Designing an antibody Fv against human NXNL2

This site on human nucleoredoxin-like protein 2 (NXNL2) mixes flexible, positively charged side chains with nonpolar surface and exposed loop backbone, so a binder must compensate for the water it strips from the polar groups it covers. All structures and effects on binding described here are computed predictions, not laboratory measurements.

Target sequence: MVDILGERHLVTCKGATVEAEAALQNKVVALYFAAARCAPSRDFTPLLCDFYTALVAEARRPAPFEVVFVSADGSSQEMLDFMRELHGAWLALPFHDPYRHELRKRYNVTAIPKLVIVKQNGEVITNKGRKQIRERGLACFQDWVEAADIFQNFSV

Starting Fv: VH: QVQLVQSGAEVKKPGSSVKVSCKASGGTFSSYAIHWVRQAPGQGLEWMGEIIPIYGTADYNQRFKGRVTITADESTSTAYMELSSLRSEDTAVYYCARDSEYYDWAFDIWGQGTLVTVSS VL: DIVMTQTPLSLSVTPGQPASISCRSSQSLLYSDGETYLHWYLQKPGQSPQLLIYEVSNRFSGVPDRFSGSGSGTDFTLKISRVEAEDVGVYYCMQSTEWPYTFGQGTKLEIK

Predicted complex (target, then binder):
């Protein structure tokens, strides 16, 4: 994860800044491409929030999982309002970081919402994160963590 | 239900430009890439490029770079393809097509096509 | 660019008989996520192309189960178990594993 985000800063839904390296190290990372004004994004975000909360916030042994929102919103206010309204307690690239556009091109995101599951080095585990969550729920995370070669105890 | 409706046929002279429109109705426009594909008479299909309207930036097949411009207008749910410096070999039917997140990088809805004839 | 080669280029079939169309790519279509982005389209006479099969073997909504797709790597096949009159047209394979997206030359299916 450090490899594709370098020494960038991420933001929380409360506006706090965190270092990407520290926040993402040794985790399965989901890159979440979405925008507030798009109905399909608004429909999926609560499902992703439930998934994240079950794995990370409410688990006895939190899973090694993090979401990085890559906003396609038209303004920072739209982005922050979306995060406050529907998102889980995950992270985002700052609205003004032009790397949002570089990530869209790197992963060839042609439709949103899109959930791309990646390894620490930025290699794709799956482009079908949204579909897998809808079809398999929490069970799909076991496949992701195995593909990422992360050895850590957690509850599913 | 989503439909893509294209502008009408055009006859153009060599060296001129053509701009074809593709209007989406019955669904979400901004979330999904609009692709342009052409088909010369009696020939196969050739991908020209794409735009994802919410991002407002286009990507092109290098074969057409410098001659093709793809744009989108979210307020009218319309994508445009402009091809400049037309040659007789640009005579073709030009299609717009849409992909969706569920069928990654496949075109699930196509416009009816726009015949562009380039002749002196 | 990935070159897509279809065989045969033309096929004449008696109604009720099977048909098989081959598509070969100049390099593997396996993407880094373990999926293969090879799709099939049908262009009926006077119409736009329509999606038939996506990702090698999955039928698009409303496509009859007499259509099936298979293959991996560089070799792919579309089969029609029992050809009907409505199946006439030109069949195209397309890859979207690598940019730019490319199509096969097309296979014209006709009824004898």
């Amino acid at each position: 994860m450090v490899d594709i985000l370098g020494e960038r800063h991420l933001v929380t839904c409360k506006g706090a800044t965190v270092e990407a390296e520290a926040a993402l190290q040794n985790k399965v990372v989901a890159l979440y491409f979405a925008a507030a004004r798009c109905a399909p994004s608004r429909d999926f975000t609560p499902l992703l929030c439930d998934f994240y909360t079950a794995l990370v916030a409410e688990a006895r042994r939190p899973a090694p999982f993090e979401v990085v929102f890559v906003s396609a919103d038209g303004s920072s206010q739209e982005m922050l309002d979306f995060m406050r309204e529907l998102h889980g307690a995950w992270l985002a690239l700052p609205f003004h970081d032009p790397y949002r556009h570089e990530l869209r091109k790197r992963y060839n995101v042609t439709a949103i919402p899109k959930l791309v599951i990646v390894k620490q080095n930025g290699e794709v585990i799956t482009n079908k994160g949204r579909k897998q969550i809808r079809e398999r729920g929490l069970a799909c995370f076991q496949d992701w963590v195995e593909a990422a070669d992360i050895f850590q105890n957690f509850s599913v | 239900q989503v439909q893509l409706v294209q502008s009408g046929a055009e006859v153009k002279k060599p060296g001129s430009s053509v701009k074809v429109s593709c209007k989406a109705s019955g669904g979400t426009f901004s979330s999904y890439a609009i692709h342009w594909v052409r088909q010369a008479p009696g020939q196969g299909l050739e991908w020209m490029g794409e735009i994802i309207p919410i991002y407002g930036t286009a990507d092109y097949n290098q074969r057409f770079k410098g001659r093709v411009t793809i744009t989108a207008d979210e307020s009218t749910s319309t994508a445009y393809m402009e091809l400049s410096s037309l040659r007789s070999e640009d005579t073709a039917v030009y299609y717009c097509a849409r992909d969706s997140e569920y069928y990654d990088w496949a075109f699930d809805i196509w416009g009816q096509g726009t015949l562009v004839t380039v002749s002196s | 660019d990935i070159v897509m080669t279809q065989t045969p280029l033309s096929l004449s079939v008696t109604p009720g008989q099977p048909a098989s169309i081959s598509c070969r790519s100049s390099q593997s279509l396996l993407y880094s996520d373990g999926e293969t982005y090879l799709h099939w389209y049908l262009q009926k006479p006077g119409q736009s192309p329509q999606l038939l099969i996506y990702e090698v073997s999955n039928r698009f909504s409303g496509v009859p189960d007499r259509f099936s797709g298979s293959g991996s790597g560089t070799d792919f096949t579309l089969k029609i178990s029992r050809v009907e009159a409505e199946d006439v047209g030109v069949y195209y394979c397309m890859q979207s594993t690598e940019w730019p997206y490319t199509f096969g030359q097309g296979t014209k299916l006709e009824i004898k």

Numbering is sequential along each chain. Binder residues are marked VH or VL, and unmarked residues belong to the target. Initially, VH S31 and VH A33 pair backbone to backbone with I112 and T110, VH W105 rests against N108 and T110, and acidic side chains meet R37, R104, K114, K128 and R130. This Fv is the current lead at the outset, and each variant is built on, and compared with, the current lead.

VH E50V + VH Y55F is predicted to destabilize the complex. Without its hydroxyl, the VH 55 ring keeps A72 and R104 and also reaches V109 and I112, while valine gives up the glutamate's glancing contact with N108 and T110. Removing an acid near a basic surface may outweigh the added packing.

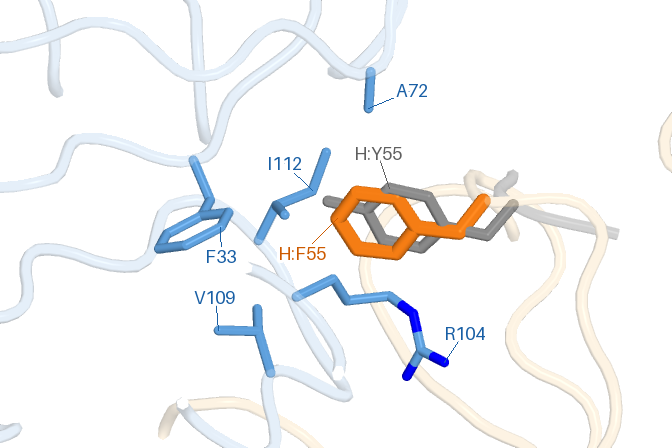
VH Y55F near target A72, R104, V109 and I112, with the old side chain gray, the new one orange and target residues blue. Dashes in these pictures mark polar contacts in a single prediction; the text counts only contacts that most of the models share.

VL S32D + VL E35Y + VL E55D is predicted to destabilize the complex severely. The tyrosine lies against K128, but VL D55 loses the salt bridge to that lysine, plausibly because aspartate is one carbon shorter. VL 32 no longer grazes V124, and the bridge from VH D104 to K114 also disappears.

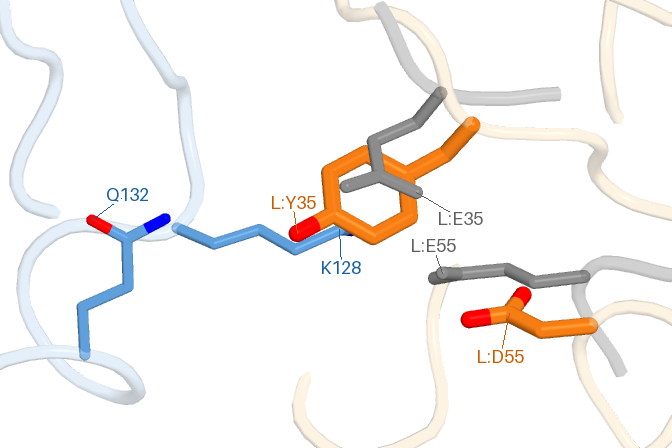
VL E35Y and VL E55D with target K128 and Q132.

For VH Y55F + VL W99Y + VL Y101W, the prediction is a destabilized complex. Phenylalanine again adds V109 and I112. VL 99 gains a hydrogen bond to N108 as VL 101 loses one, and VH Y32 leaves A111. These exchanges identify no single cause.

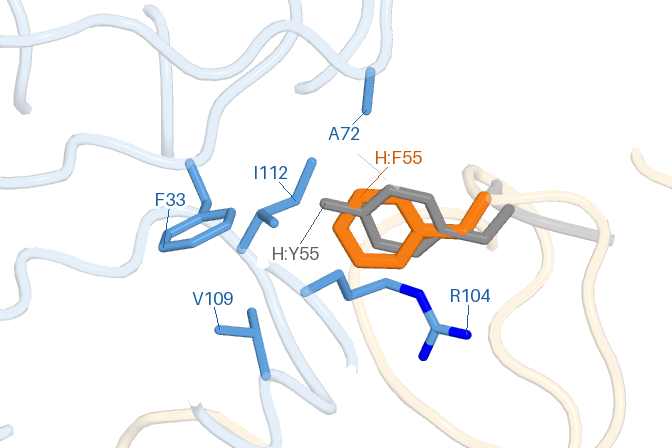
VH Y55F among target F33, A72, R104, V109 and I112.

VH Y55F + VH Y102E + VH Y103G is predicted to stabilize the complex and becomes the current lead. The phenylalanine now adds F33 and I112, VH T57 hydrogen-bonds to R104, and VL W99 meets K105, although VH E101 loses its bridge to R130. The two CDR-H3 tyrosines had little or no contact, and their replacements hold none steadily. Since VH Y55F also appears in losing variants, an indirect benefit from changing CDR-H3 is plausible.

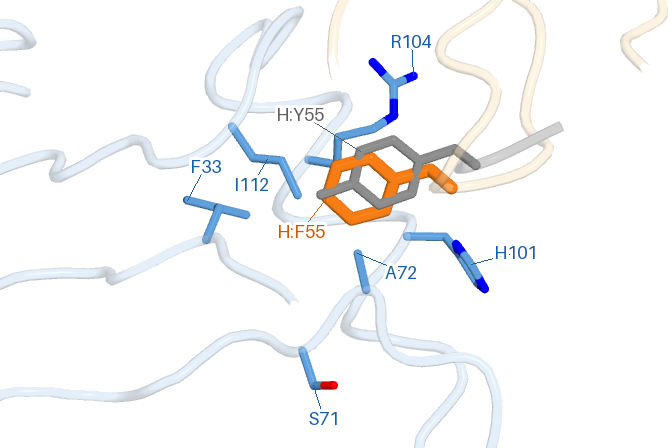
VH Y55F beside target F33, A72, H101, R104 and I112.

VH T28D + VL H39Y leaves predicted stability about the same and is not kept. The aspartate gains contact with P40, while neither residue at VL 39 engages the target. VH D59 switches its salt bridge from R104 to K105, and VH D104 loses K114, so gains and losses may cancel.

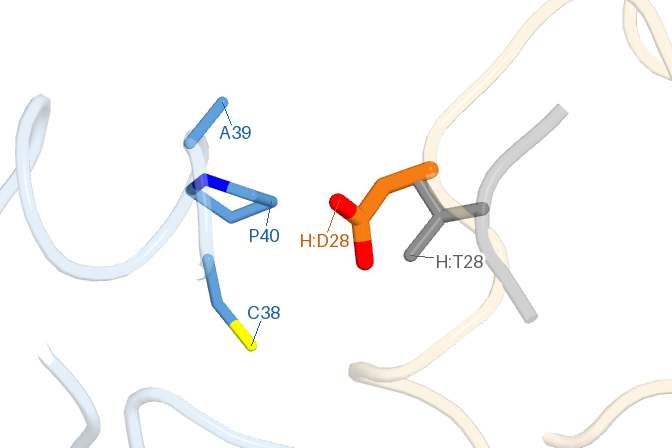
VH T28D with target C38, A39 and P40.

With VH E101G + VH G103S, a slight destabilization is predicted. Glycine only brushes A111, whereas serine makes a new hydrogen bond to the N127 backbone and touches K128. VH E102 gains a bridge to R130, but VH D104 loses its bridge to K128 and VH F55 leaves F33, which may be the costlier changes.

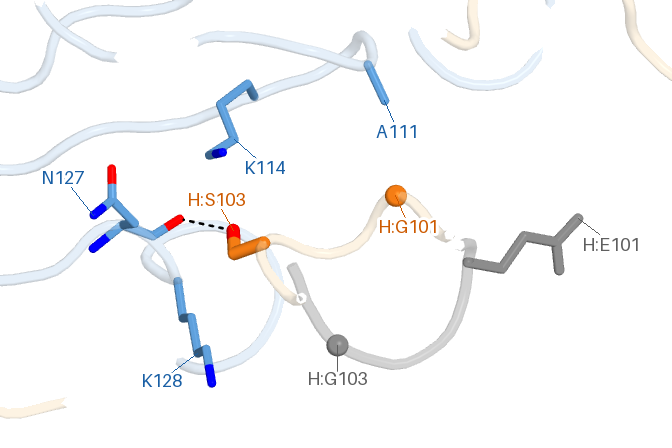
VH G103S and VH E101G near target A111, K114, N127 and K128, with the old binder overlaid on the new pose.

VH G27Y alone makes no appreciable difference to predicted stability and is set aside. Like the glycine, the tyrosine has no lasting contact with the target, though neighboring VH T28 settles against C38 and P40 while VH F55 loses F33.

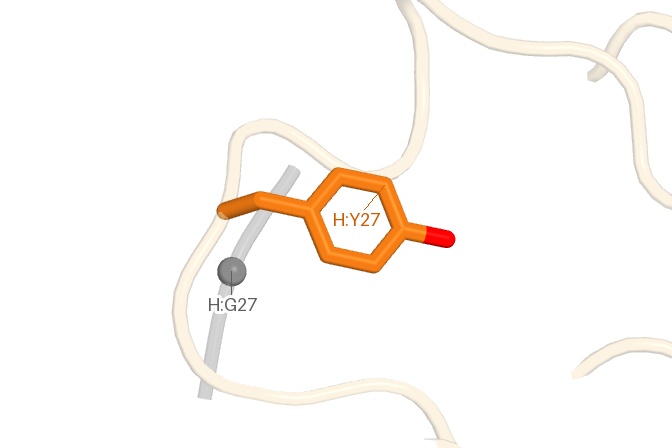
VH G27Y, with no target residue close enough to draw.

VH G27Y + VH E101P is likewise predicted to be neutral, so the current lead stands. Proline just grazes R130, and VH T28 again meets C38 and P40. The replaced glutamate had no steady partner, which may explain the tolerance.

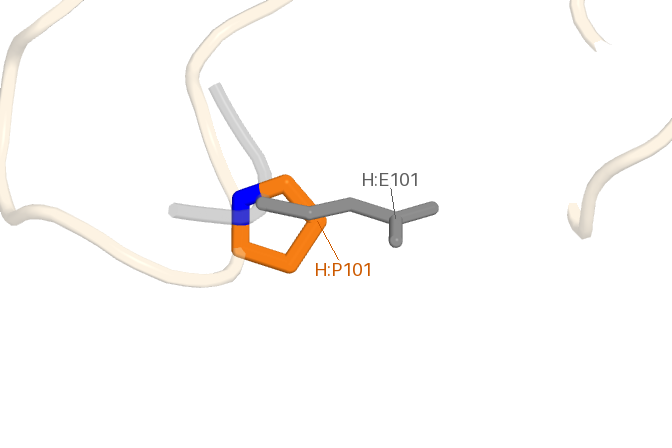
VH E101P, with no target residue within drawing range.

VH G103S + VL W99Y is predicted to destabilize the complex. This time serine finds no partner. The tryptophan lay against K105 and N108 and hydrogen-bonded to the latter, but tyrosine retains only the N108 packing. VL Y101 also loses its bond to N108, suggesting a cost to leaving that amide less well paired.

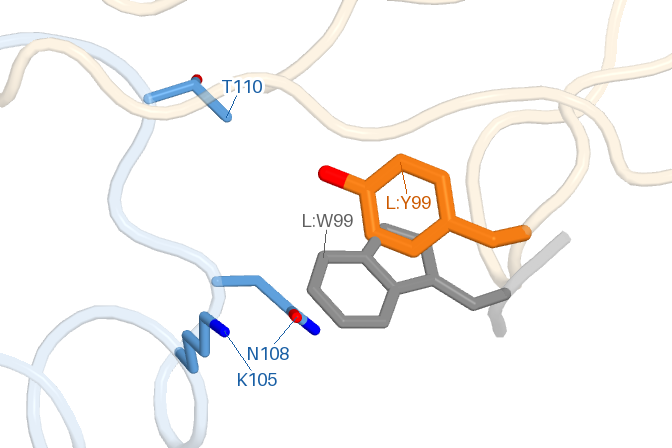
VL W99Y with target K105, N108 and T110.

VH F55W + VH T57E + VL E98Q is predicted to stabilize the complex slightly, and all three edits enter the current lead. The larger indole gives up I112 but keeps F33, A72 and R104 and extends to S71, R100 and H101. Glutamate replaces threonine's hydrogen bond to R104 with a salt bridge and hydrogen-bonds to H101. VL 98 stays out of contact. Broader packing and charge pairing could both contribute.

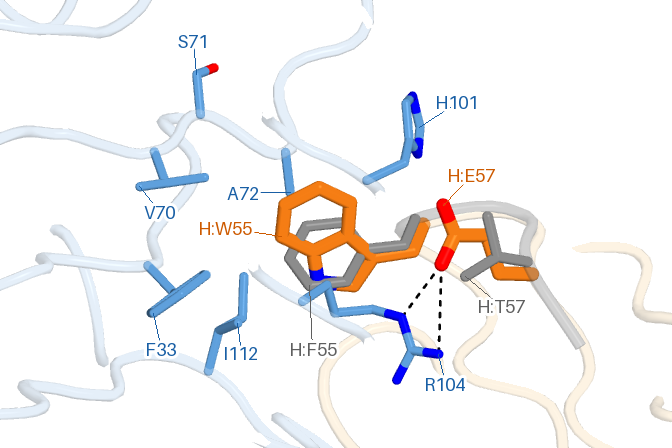
VH F55W and VH T57E near target F33, S71, A72, H101 and R104.

VH G27Y + VH I52L + VH I54V brings a slight predicted stabilization and becomes the current lead. Leucine keeps T110 but releases R104. Valine retains A72 and I112, adds C38, and exchanges packing against R37 for a backbone hydrogen bond to it. The tyrosine remains out of contact and was neutral alone, so a better CDR-H2 fit is the likelier explanation.

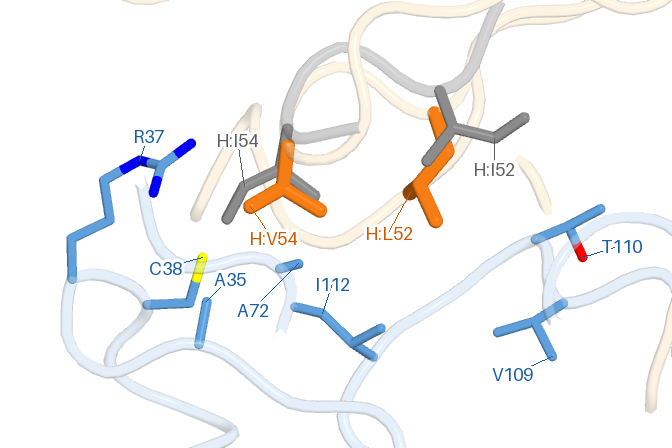
VH I54V and VH I52L near target R37, C38, A72, T110 and I112.

After VH S31Y + VL D33V, predicted stability is essentially unchanged, and neither edit is kept. Tyrosine preserves the backbone pairing with I112, adding contact with C38 and a hydrogen bond to the R37 backbone. Valine forfeits the aspartate's V124 contact and N127 hydrogen bond, merely skimming I125. One edit may offset the other.

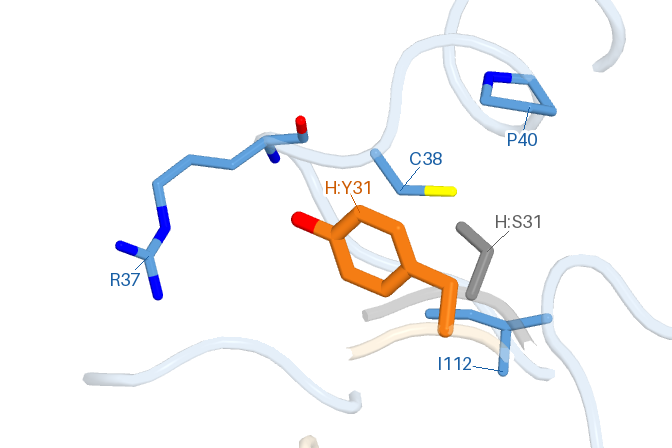
VH S31Y with target R37, C38, P40 and I112.

VH V54D is predicted to destabilize the complex strongly. Aspartate forms a salt bridge with R37 and keeps A72, but loses C38, I112 and the backbone hydrogen bond. Isoleucine and valine are both accommodated here, so dehydrating a carboxylate against this nonpolar patch probably costs more than the bridge returns.

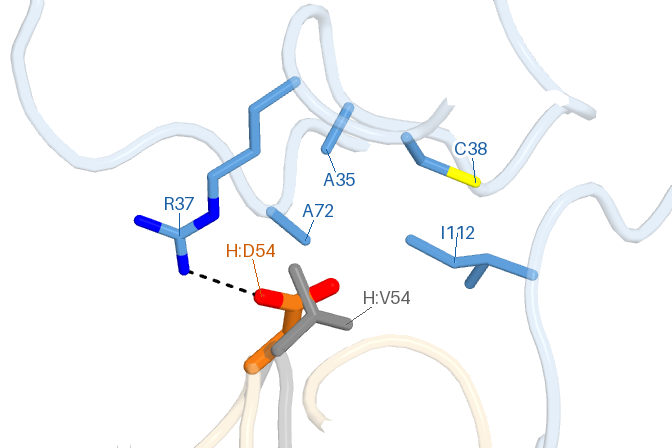
VH V54D among target A35, R37, C38, A72 and I112.

VH T28D on its own neither stabilizes nor destabilizes the modelled complex noticeably, and is not adopted. Threonine touches C38 and P40, whereas aspartate touches only P40, consistent with a tolerant position at the rim.

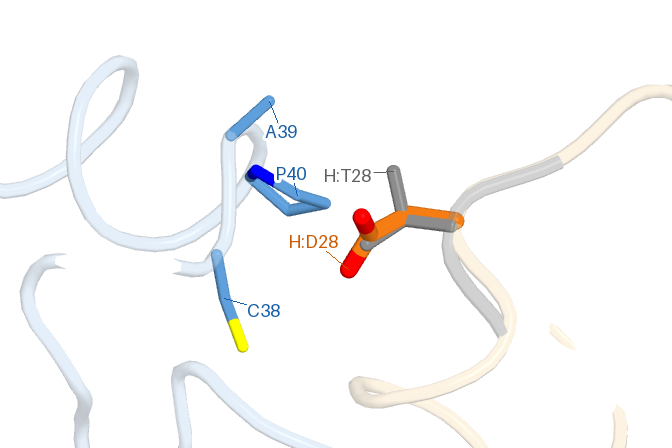
VH T28D beside target C38, A39 and P40.

The best design overall carries VH G27Y + VH I52L + VH I54V + VH Y55W + VH T57E + VH Y102E + VH Y103G + VL E98Q, and its complex is predicted to be far more stable than the starting one.

Final Fv: VH: QVQLVQSGAEVKKPGSSVKVSCKASGYTFSSYAIHWVRQAPGQGLEWMGEILPVWGEADYNQRFKGRVTITADESTSTAYMELSSLRSEDTAVYYCARDSEEGDWAFDIWGQGTLVTVSS VL: DIVMTQTPLSLSVTPGQPASISCRSSQSLLYSDGETYLHWYLQKPGQSPQLLIYEVSNRFSGVPDRFSGSGSGTDFTLKISRVEAEDVGVYYCMQSTQWPYTFGQGTKLEIK

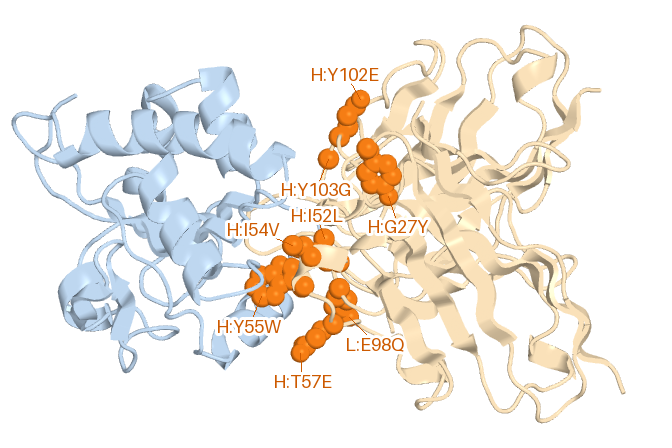
The whole final complex, with the target pale blue, the binder pale orange and side chains that differ from the start as orange spheres.

The predictions favor a binder that keeps the backbone pairing of VH 31 and VH 33 with I112 and T110, and surrounds N108 with VH W105, VL W99 and VL Y101. In CDR-H2 they favor a compact nonpolar residue at VH 54 and a large aromatic at VH 55, although tryptophan's advantage appears only alongside other edits. Acids should reach the basic residues: VH E50 and VH D59 for R104, VH E74 for R37, VH D104 for K114 and K128, and VL E55 for K128.

The clearest thing to avoid is aspartate at VH 54. Combined edits also caution against shortening VL E55, removing the VH E50 charge, or exchanging the aromatics at VL 99 and VL 101. The substitutions tried at VH 27 and VH 28 are tolerated but offer no predicted gain alone.